The target is a dinitrogenase iron-molybdenum cofactor biosynthesis domain-containing protein from a Spirochaetota bacterium.

Target sequence: MNGVVNKKMKLAFCVKGNDFPLSLDDRFGRSDKFCIVESRTGERLKMVENTMKDLSGSAGVGVVQLLFEEGVEGIVAPHLGPTAEDARNKVNMKLWDQGDSKNVDDALYSWEEGNLKEITGDDKPQGMYRA

Starting binder sequence: SEAREELREKLRLLRRLFGDDEVVEEIERIIEAALEREEDSPLTDEDVTALRRAFFRYLVGRGRDEDEDEDEASDASYFLAQSMIEALEELAAA

In silico complex, binder last:
């Protein structure tokens, strides 16, 4: 394992559409919806509608709250804005950069292999990142 | 039960360490309501969600307005919150 503690971790992915494999959304606060997965088994636990995506502000903080209320412990996502990052850090929610992954299955595989970059409080968000 | 006693002890610790914050009072109310449920009326996922919602407000709201010297108190708050959530989840699963 890539250093991820081998305990049950609910991971959330930003997703869009209804096709399989589920496509990743390249937005966080404006994501279409979220797919929650159990990290040890790959089981898809829940699809969560993004009720925050039409907010005029603070959509990202609202998403962090929504996912935290669902028990999500980590997110595989695109860039988070600064206020969403602040909220995420305060609830110790982990974040991995989804990178070039196109769908949940590919992102989860990359996550399991340790190939996604974990974003910590010391690093610049992926918005500073060049693919 | 063991999980119930664990919740009582952790709630007592939360109050002692972090005082009479209105959000702490809300957490106390949620936990006490959960502890008073009848055995034939088990805890649900909604009870856990309500606790998580209260802790989100506590963790995000408090950390924003507290002095920077309270970083270690914030860490203690997070770990205590996590342990209480886990205990409640065990009760809801039982």
């Amino acid at each position: 394992m890539n250093g991820v503690v081998n305990k049950k971790m609910k991971l959330a992915f930003c997703v869009k559409g209804n096709d399989f494999p589920l496509s990743l959304d390249d937005r966080f606060g404006r994501s279409d919806k979220f797919c929650i997965v159990e990290s040890r088994t790959g089981e898809r636990l829940k699809m969560v509608e993004n009720t925050m995506k039409d907010l005029s502000g603070s959509a990202g903080v609202g998403v962090v709250q929504l996912l935290f209320e669902e028990g999500v412990e980590g997110i595989v996502a695109p860039h988070l804005g600064p206020t969403a990052e602040d909220a995420r850090n305060k609830v110790n929610m982990k974040l991995w950069d989804q990178g070039d992954s196109k769908n949940v299955d590919d992102a989860l595989y990359s996550w399991e292999e340790g190939n996604l970059k974990e974003i910590t409080g010391d690093d610049k968000p992926q918005g500073m990142y060049r693919a | 039960s063991e999980a119930r006693e664990e919740l009582r002890e952790k709630l007592r610790l939360l109050r002692r360490l972090f005082g009479d914050d209105e959000v702490v009072e809300e957490i106390e109310r949620i936990i006490e309501a959960a502890l008073e449920r009848e055995e034939d009326s088990p805890l649900t996922d909604e009870d856990v969600t309500a606790l998580r919602r209260a802790f989100f407000r506590y963790l995000v709201g408090r950390g924003r307005d507290e002095d920077e010297d309270e970083d270690e108190a914030s860490d203690a708050s997070y770990f205590l919150a996590q342990s209480m959530i886990e205990a409640l989840e065990e009760l809801a699963a039982a």

All structures here are computer models, and every effect on binding is predicted from them rather than measured.

## Mutant 1

R52L+F56Y+Y78D is strongly disfavored by the calculation. In the starting template, binder Arg52 lies against target Phe68, Glu69 and Gly71. Binder Phe56 sits among target Val64, Gln65, Phe68 and Val91, while binder Tyr78 rests on target Val91 and Asn92. The mutant has no reliable pose, so its contacts cannot be read or any one change blamed.

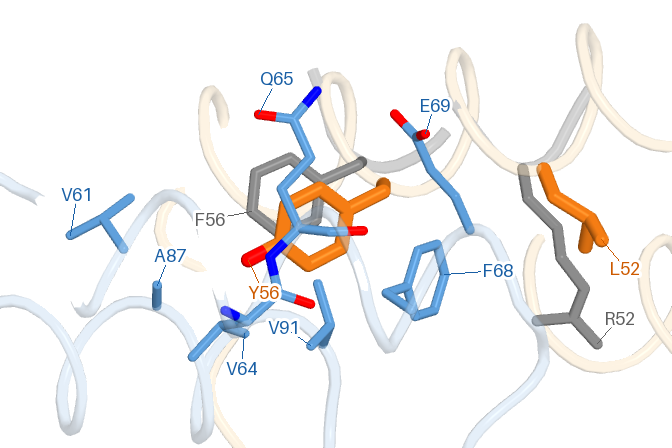
F56Y and R52L laid onto the template's pose near target Val64, Phe68 and Glu69, with old side chains gray, new ones orange and target residues blue. These views use one predicted model apiece and draw its polar contacts as dashes; some don't hold up in repeat predictions, and the text doesn't count them.

## Mutant 2

The calculation also strongly disfavors F56Y+G63L+Y78L, which cannot be placed with confidence. Tyr56 again brings a hydroxyl to a largely nonpolar patch, where it may lack a partner. Binder Gly63 has no steady target contact, but leucine could strain its loop.

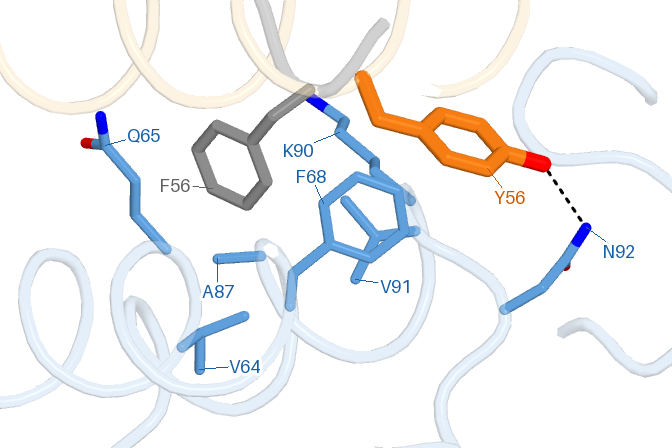
F56Y beside target Val64, Gln65, Phe68 and Val91.

## Mutant 3

R52G+F56Y+L59M is heavily disfavored, with no dependable pose. Glycine removes the binder side chain that meets target Phe68 and Glu69, and methionine replaces the leucine resting on target Val91. Tyr56 is common to the mutants so far, making it a suspect without proving the case.

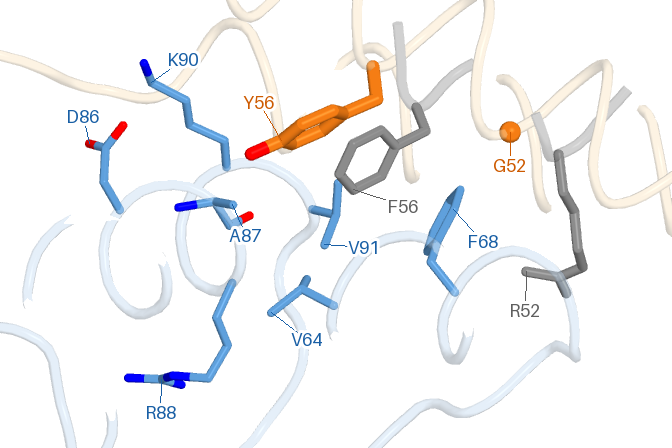
F56Y and R52G on the template's pose, near target Val64, Phe68 and Val91.

## Mutant 4

R53D+R64L+Y78Q is strongly disfavored and leaves the pose uncertain. Binder Arg53 forms a salt bridge with target Glu69, which aspartate would be expected to repel. Removing the positive charge of binder Arg64, in a loop near target Lys90, looks helpful in principle but does not rescue the combination.

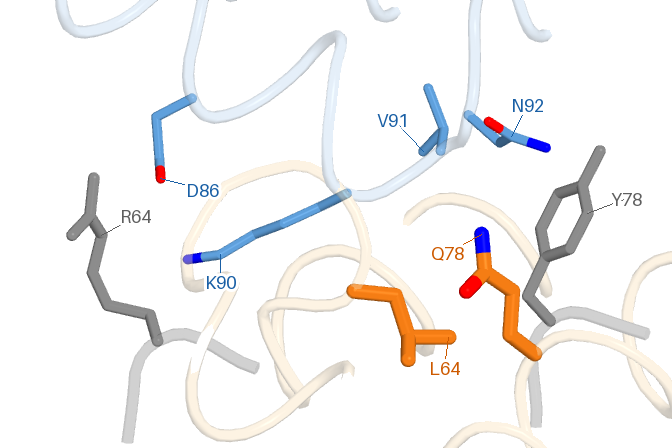
Y78Q and R64L on the template's pose, near target Lys90, Val91 and Asn92.

## Mutant 5

On its own, Y78Q is favored by the calculation and becomes the template. Tyrosine on the binder's fourth helix packed against target Val91 and Asn92, whereas glutamine hydrogen-bonds to the backbone of target Lys90. Binder Ile85 also gains contact with target Phe68. A slim hydrogen-bond donor seems to suit this helix end better than a ring, and mutant 4's loss probably comes from its other changes.

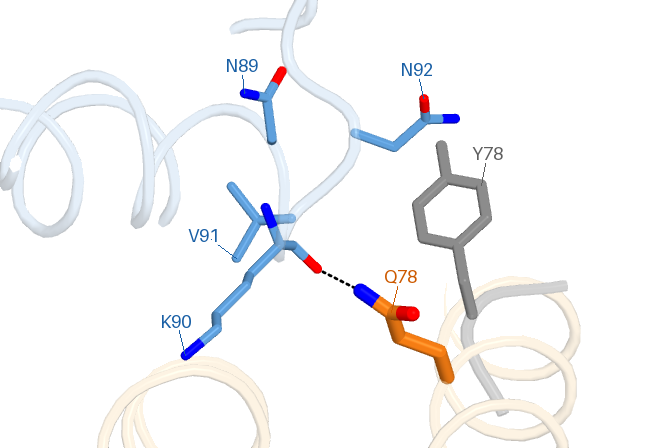
Y78Q beside target Asn89, Lys90, Val91 and Asn92.

## Mutant 6

The calculation favors R57H+V60M+S83A, and all three changes join the template. Binder His57 hydrogen-bonds to target Gln65, where arginine had no steady contact. Binder Met60 keeps valine's contact with target Ala87 and extends to Lys90, while binder position 83 has no steady contact before or after. Either new interaction could explain the gain.

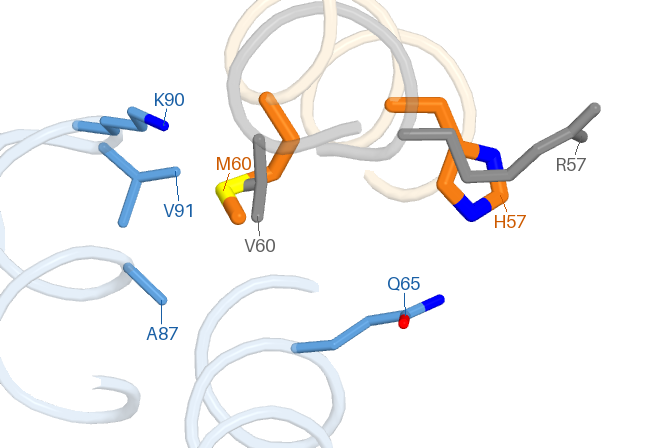
V60M and R57H with target Gln65, Ala87, Lys90 and Val91.

## Mutant 7

R53M+F56L+Q78N is strongly disfavored, and no convincing pose emerges. Methionine cannot form the salt bridge to target Glu69, and leucine offers less surface than the Phe56 ring. Binder Gln78 now bonds to the backbone of both target Asn89 and Lys90, which the shorter asparagine may not reach.

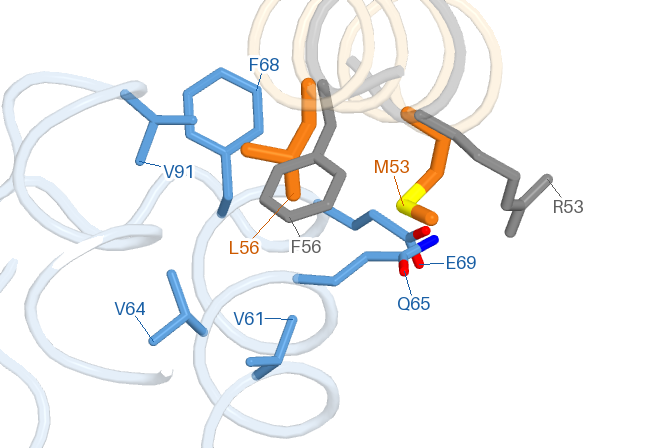
F56L and R53M on the template's pose, near target Val64, Phe68 and Glu69.

## Mutant 8

With F55D+L59H+I85T, the design is heavily disfavored and has no settled placement. Binder Phe55 only grazes target Phe68, while binder Leu59 and Ile85 rest on target Val91 and Phe68 respectively. Making all three more polar probably weakens the nonpolar face, and may disturb the binder's own fold.

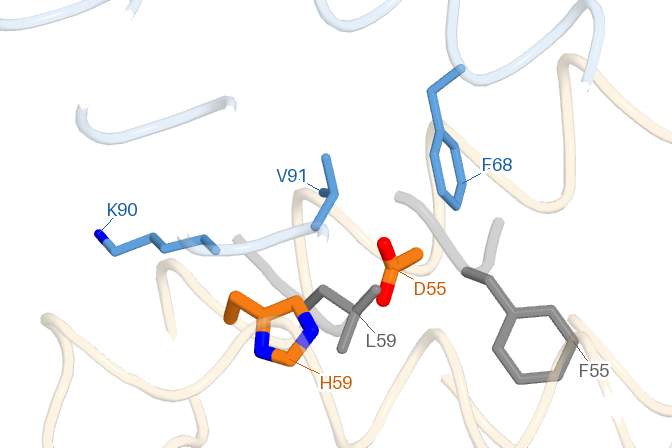
L59H and F55D on the template's pose, near target Phe68, Lys90 and Val91.

## Mutant 9

The calculation strongly disfavors F55L+F56V+L59I. These binder residues stay hydrophobic beside target Phe68 and Val91, yet no reliable pose remains. Shape probably matters too: two rings are lost, and the β-branched valine and isoleucine are less suited to the binder's third helix.

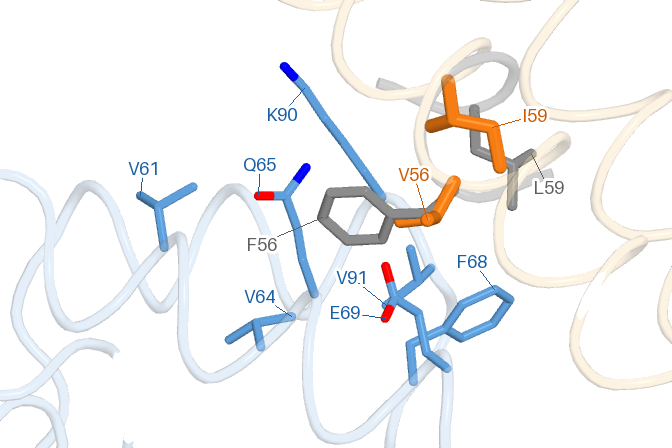
F56V and L59I near target Val64, Phe68 and Val91.

## Mutant 10

R52K+R53Q+Q78E looks conservative but is strongly disfavored, with an uncertain pose. In this template, binder Arg52 also hydrogen-bonds to the backbone of target Phe68, in a geometry lysine may not reproduce. Gln53 lacks the charge to pair with target Glu69, and the Glu78 side chain cannot donate hydrogen bonds to target carbonyls.

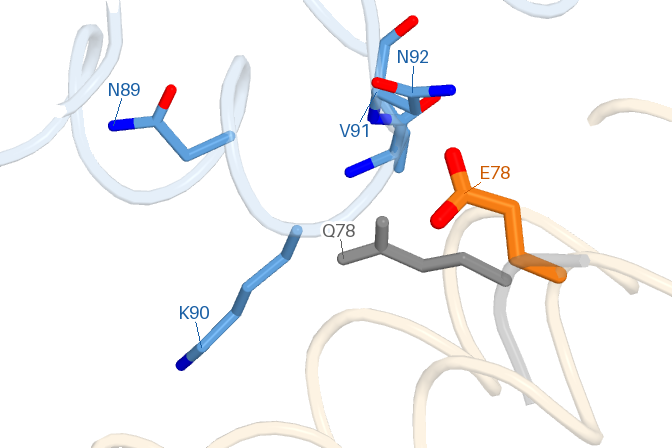
Q78E on the template's pose, beside target Asn89, Lys90 and Asn92.

## Mutant 11

F56L alone is strongly disfavored by the calculation. This single binder change is enough to lose a trustworthy pose, and could account for mutant 7 by itself. Leucine is hydrophobic, but apparently cannot replace the flat ring spanning target Val64, Gln65, Phe68 and Val91.

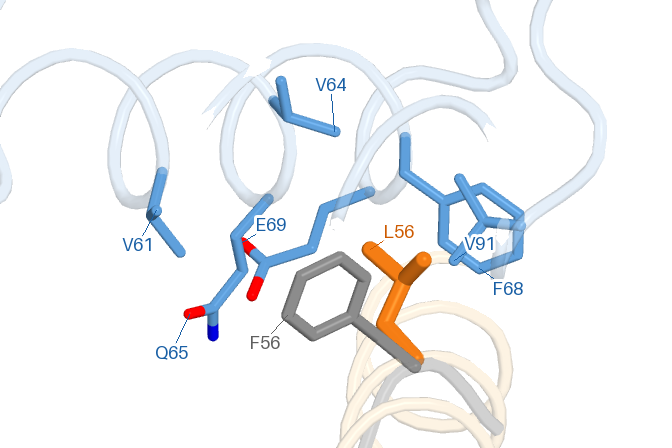
F56L on the template's pose, among target Val64, Gln65, Phe68 and Val91.

## Mutant 12

K10G+T49S+M60F is heavily disfavored, although it retains a pose. Binder Phe60 touches target Val61 and Ala87 but loses methionine's contact with Lys90. Binder Ser49 gains a hydrogen bond to the backbone of target Glu69, which threonine only brushed. Binder position 10 has no steady target contact, though glycine may destabilize the first helix. The contacts alone do not explain so large a loss.

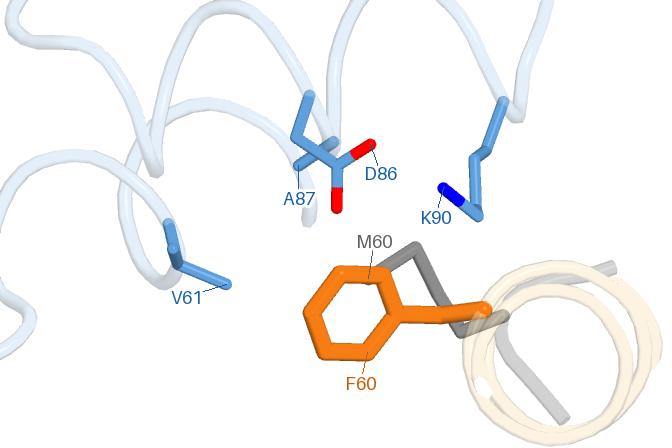
M60F near target Val61, Ala87 and Lys90.

## Mutant 13

The calculation strongly disfavors R52Y+R53E+I85V, finding no dependable pose. Both binder arginines beside target Glu69 are gone, and Glu53 would face a like charge, as Asp53 would in mutant 4. Binder Val85 also has less reach toward target Phe68.

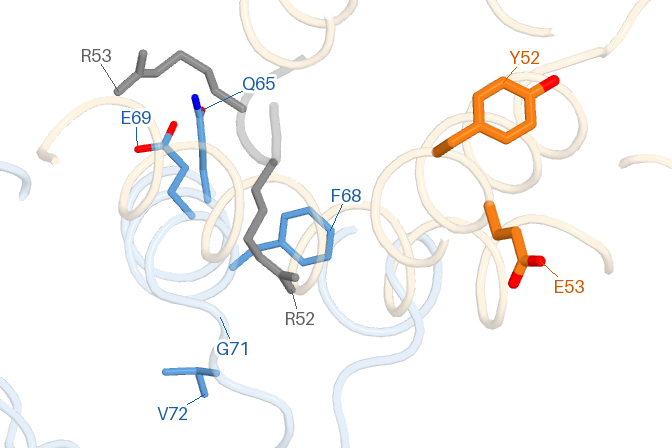
R52Y and R53E on the template's pose, near target Phe68, Glu69 and Gly71.

## Mutant 14

D71R+S74L is favored and becomes the template. Neither original residue on the binder's fourth helix had a steady target contact. Arg71 still has none, and Leu74 just brushes target Lys90. Elsewhere, binder Thr49 settles against target Glu69. These small differences leave the gain largely unexplained, though a steadier helix or altered charge could contribute.

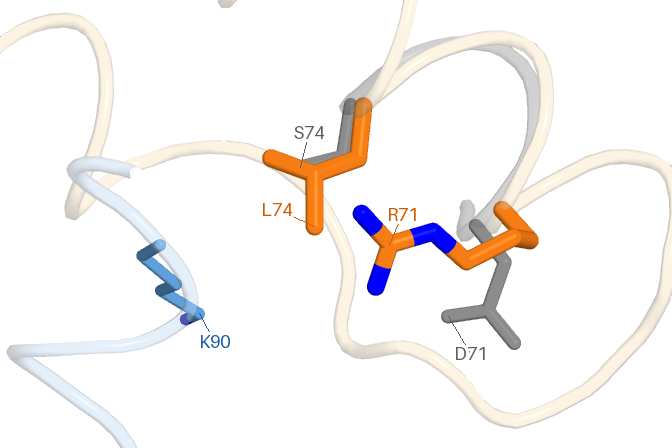
S74L and D71R with target Lys90.

## Mutant 15

F56V+R64F is strongly disfavored by the calculation and has no reliable placement. Binder Arg64 makes no steady target contact in this template, so the likelier cause is Val56, probably too small to span target Val64, Phe68 and Val91.

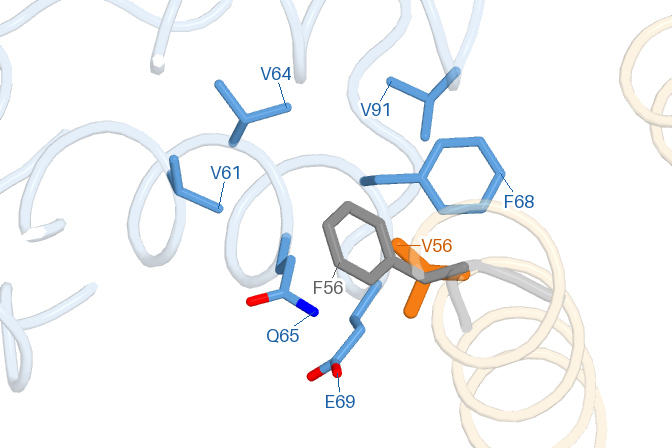
F56V near target Val64, Gln65, Phe68 and Val91.

## Mutant 16

The calculation heavily disfavors R52M+F56W, again without a settled pose. Methionine gives up the binder arginine's hydrogen bond to the backbone of target Phe68. Tryptophan keeps an aromatic ring at binder position 56 but may not fit the same space. Their effects cannot be separated.

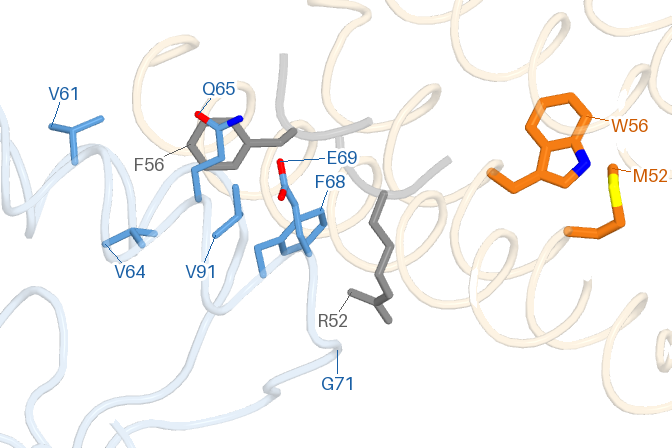
F56W and R52M on the template's pose, near target Val64, Phe68 and Glu69.

## The final design

The best design is mutant 14, carrying R57H+V60M+D71R+S74L+Y78Q+S83A. It has a confidently modelled interface and is strongly favored over the starting binder.

Final binder sequence: SEAREELREKLRLLRRLFGDDEVVEEIERIIEAALEREEDSPLTDEDVTALRRAFFHYLMGRGRDEDEDEREALDASQFLAQAMIEALEELAAA

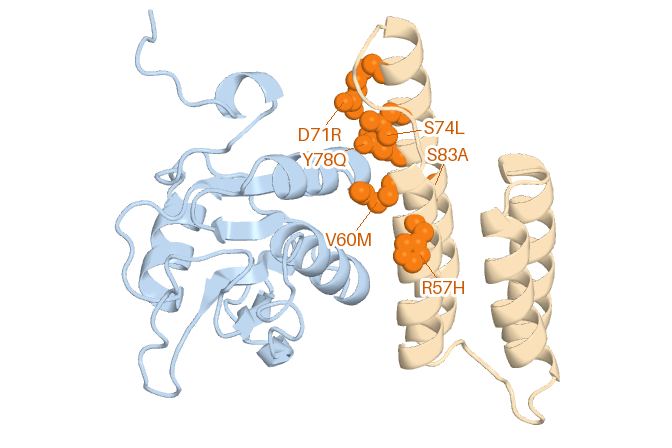
The whole final complex, with the target pale blue, the binder pale orange and side chains that differ from the start as orange spheres.

## What the predictions favor

The predictions favor phenylalanine at binder position 56, against target Val64, Gln65, Phe68 and Val91. Every mutant replacing it loses its pose, though only leucine is tested alone. Nonpolar binder residues Leu59 and Ile85 flank it, on target Val91 and Phe68.

At one edge, the calculation prefers both binder arginines: Arg52 bonds to the backbone of target Phe68, and Arg53 pairs with target Glu69, which binder Thr49 also touches. The arginines are replaced only in combinations, so their separate importance is inferred.

At the other edge, it favors glutamine at binder position 78, bonding to the backbone of target Asn89 and Lys90 and resting on Asn92. This is the only gain traced to a single change. Flexible binder Met60 lies on target Ala87 and Lys90, with a backbone hydrogen bond to the latter. Binder His57 arrives with it, but its bond to target Gln65 is not among the final contacts.

The predictions argue against resizing binder Phe56 and, less directly, against acids at binder positions 53 and 78, polar replacements on the nonpolar face, and a rigid ring at position 60.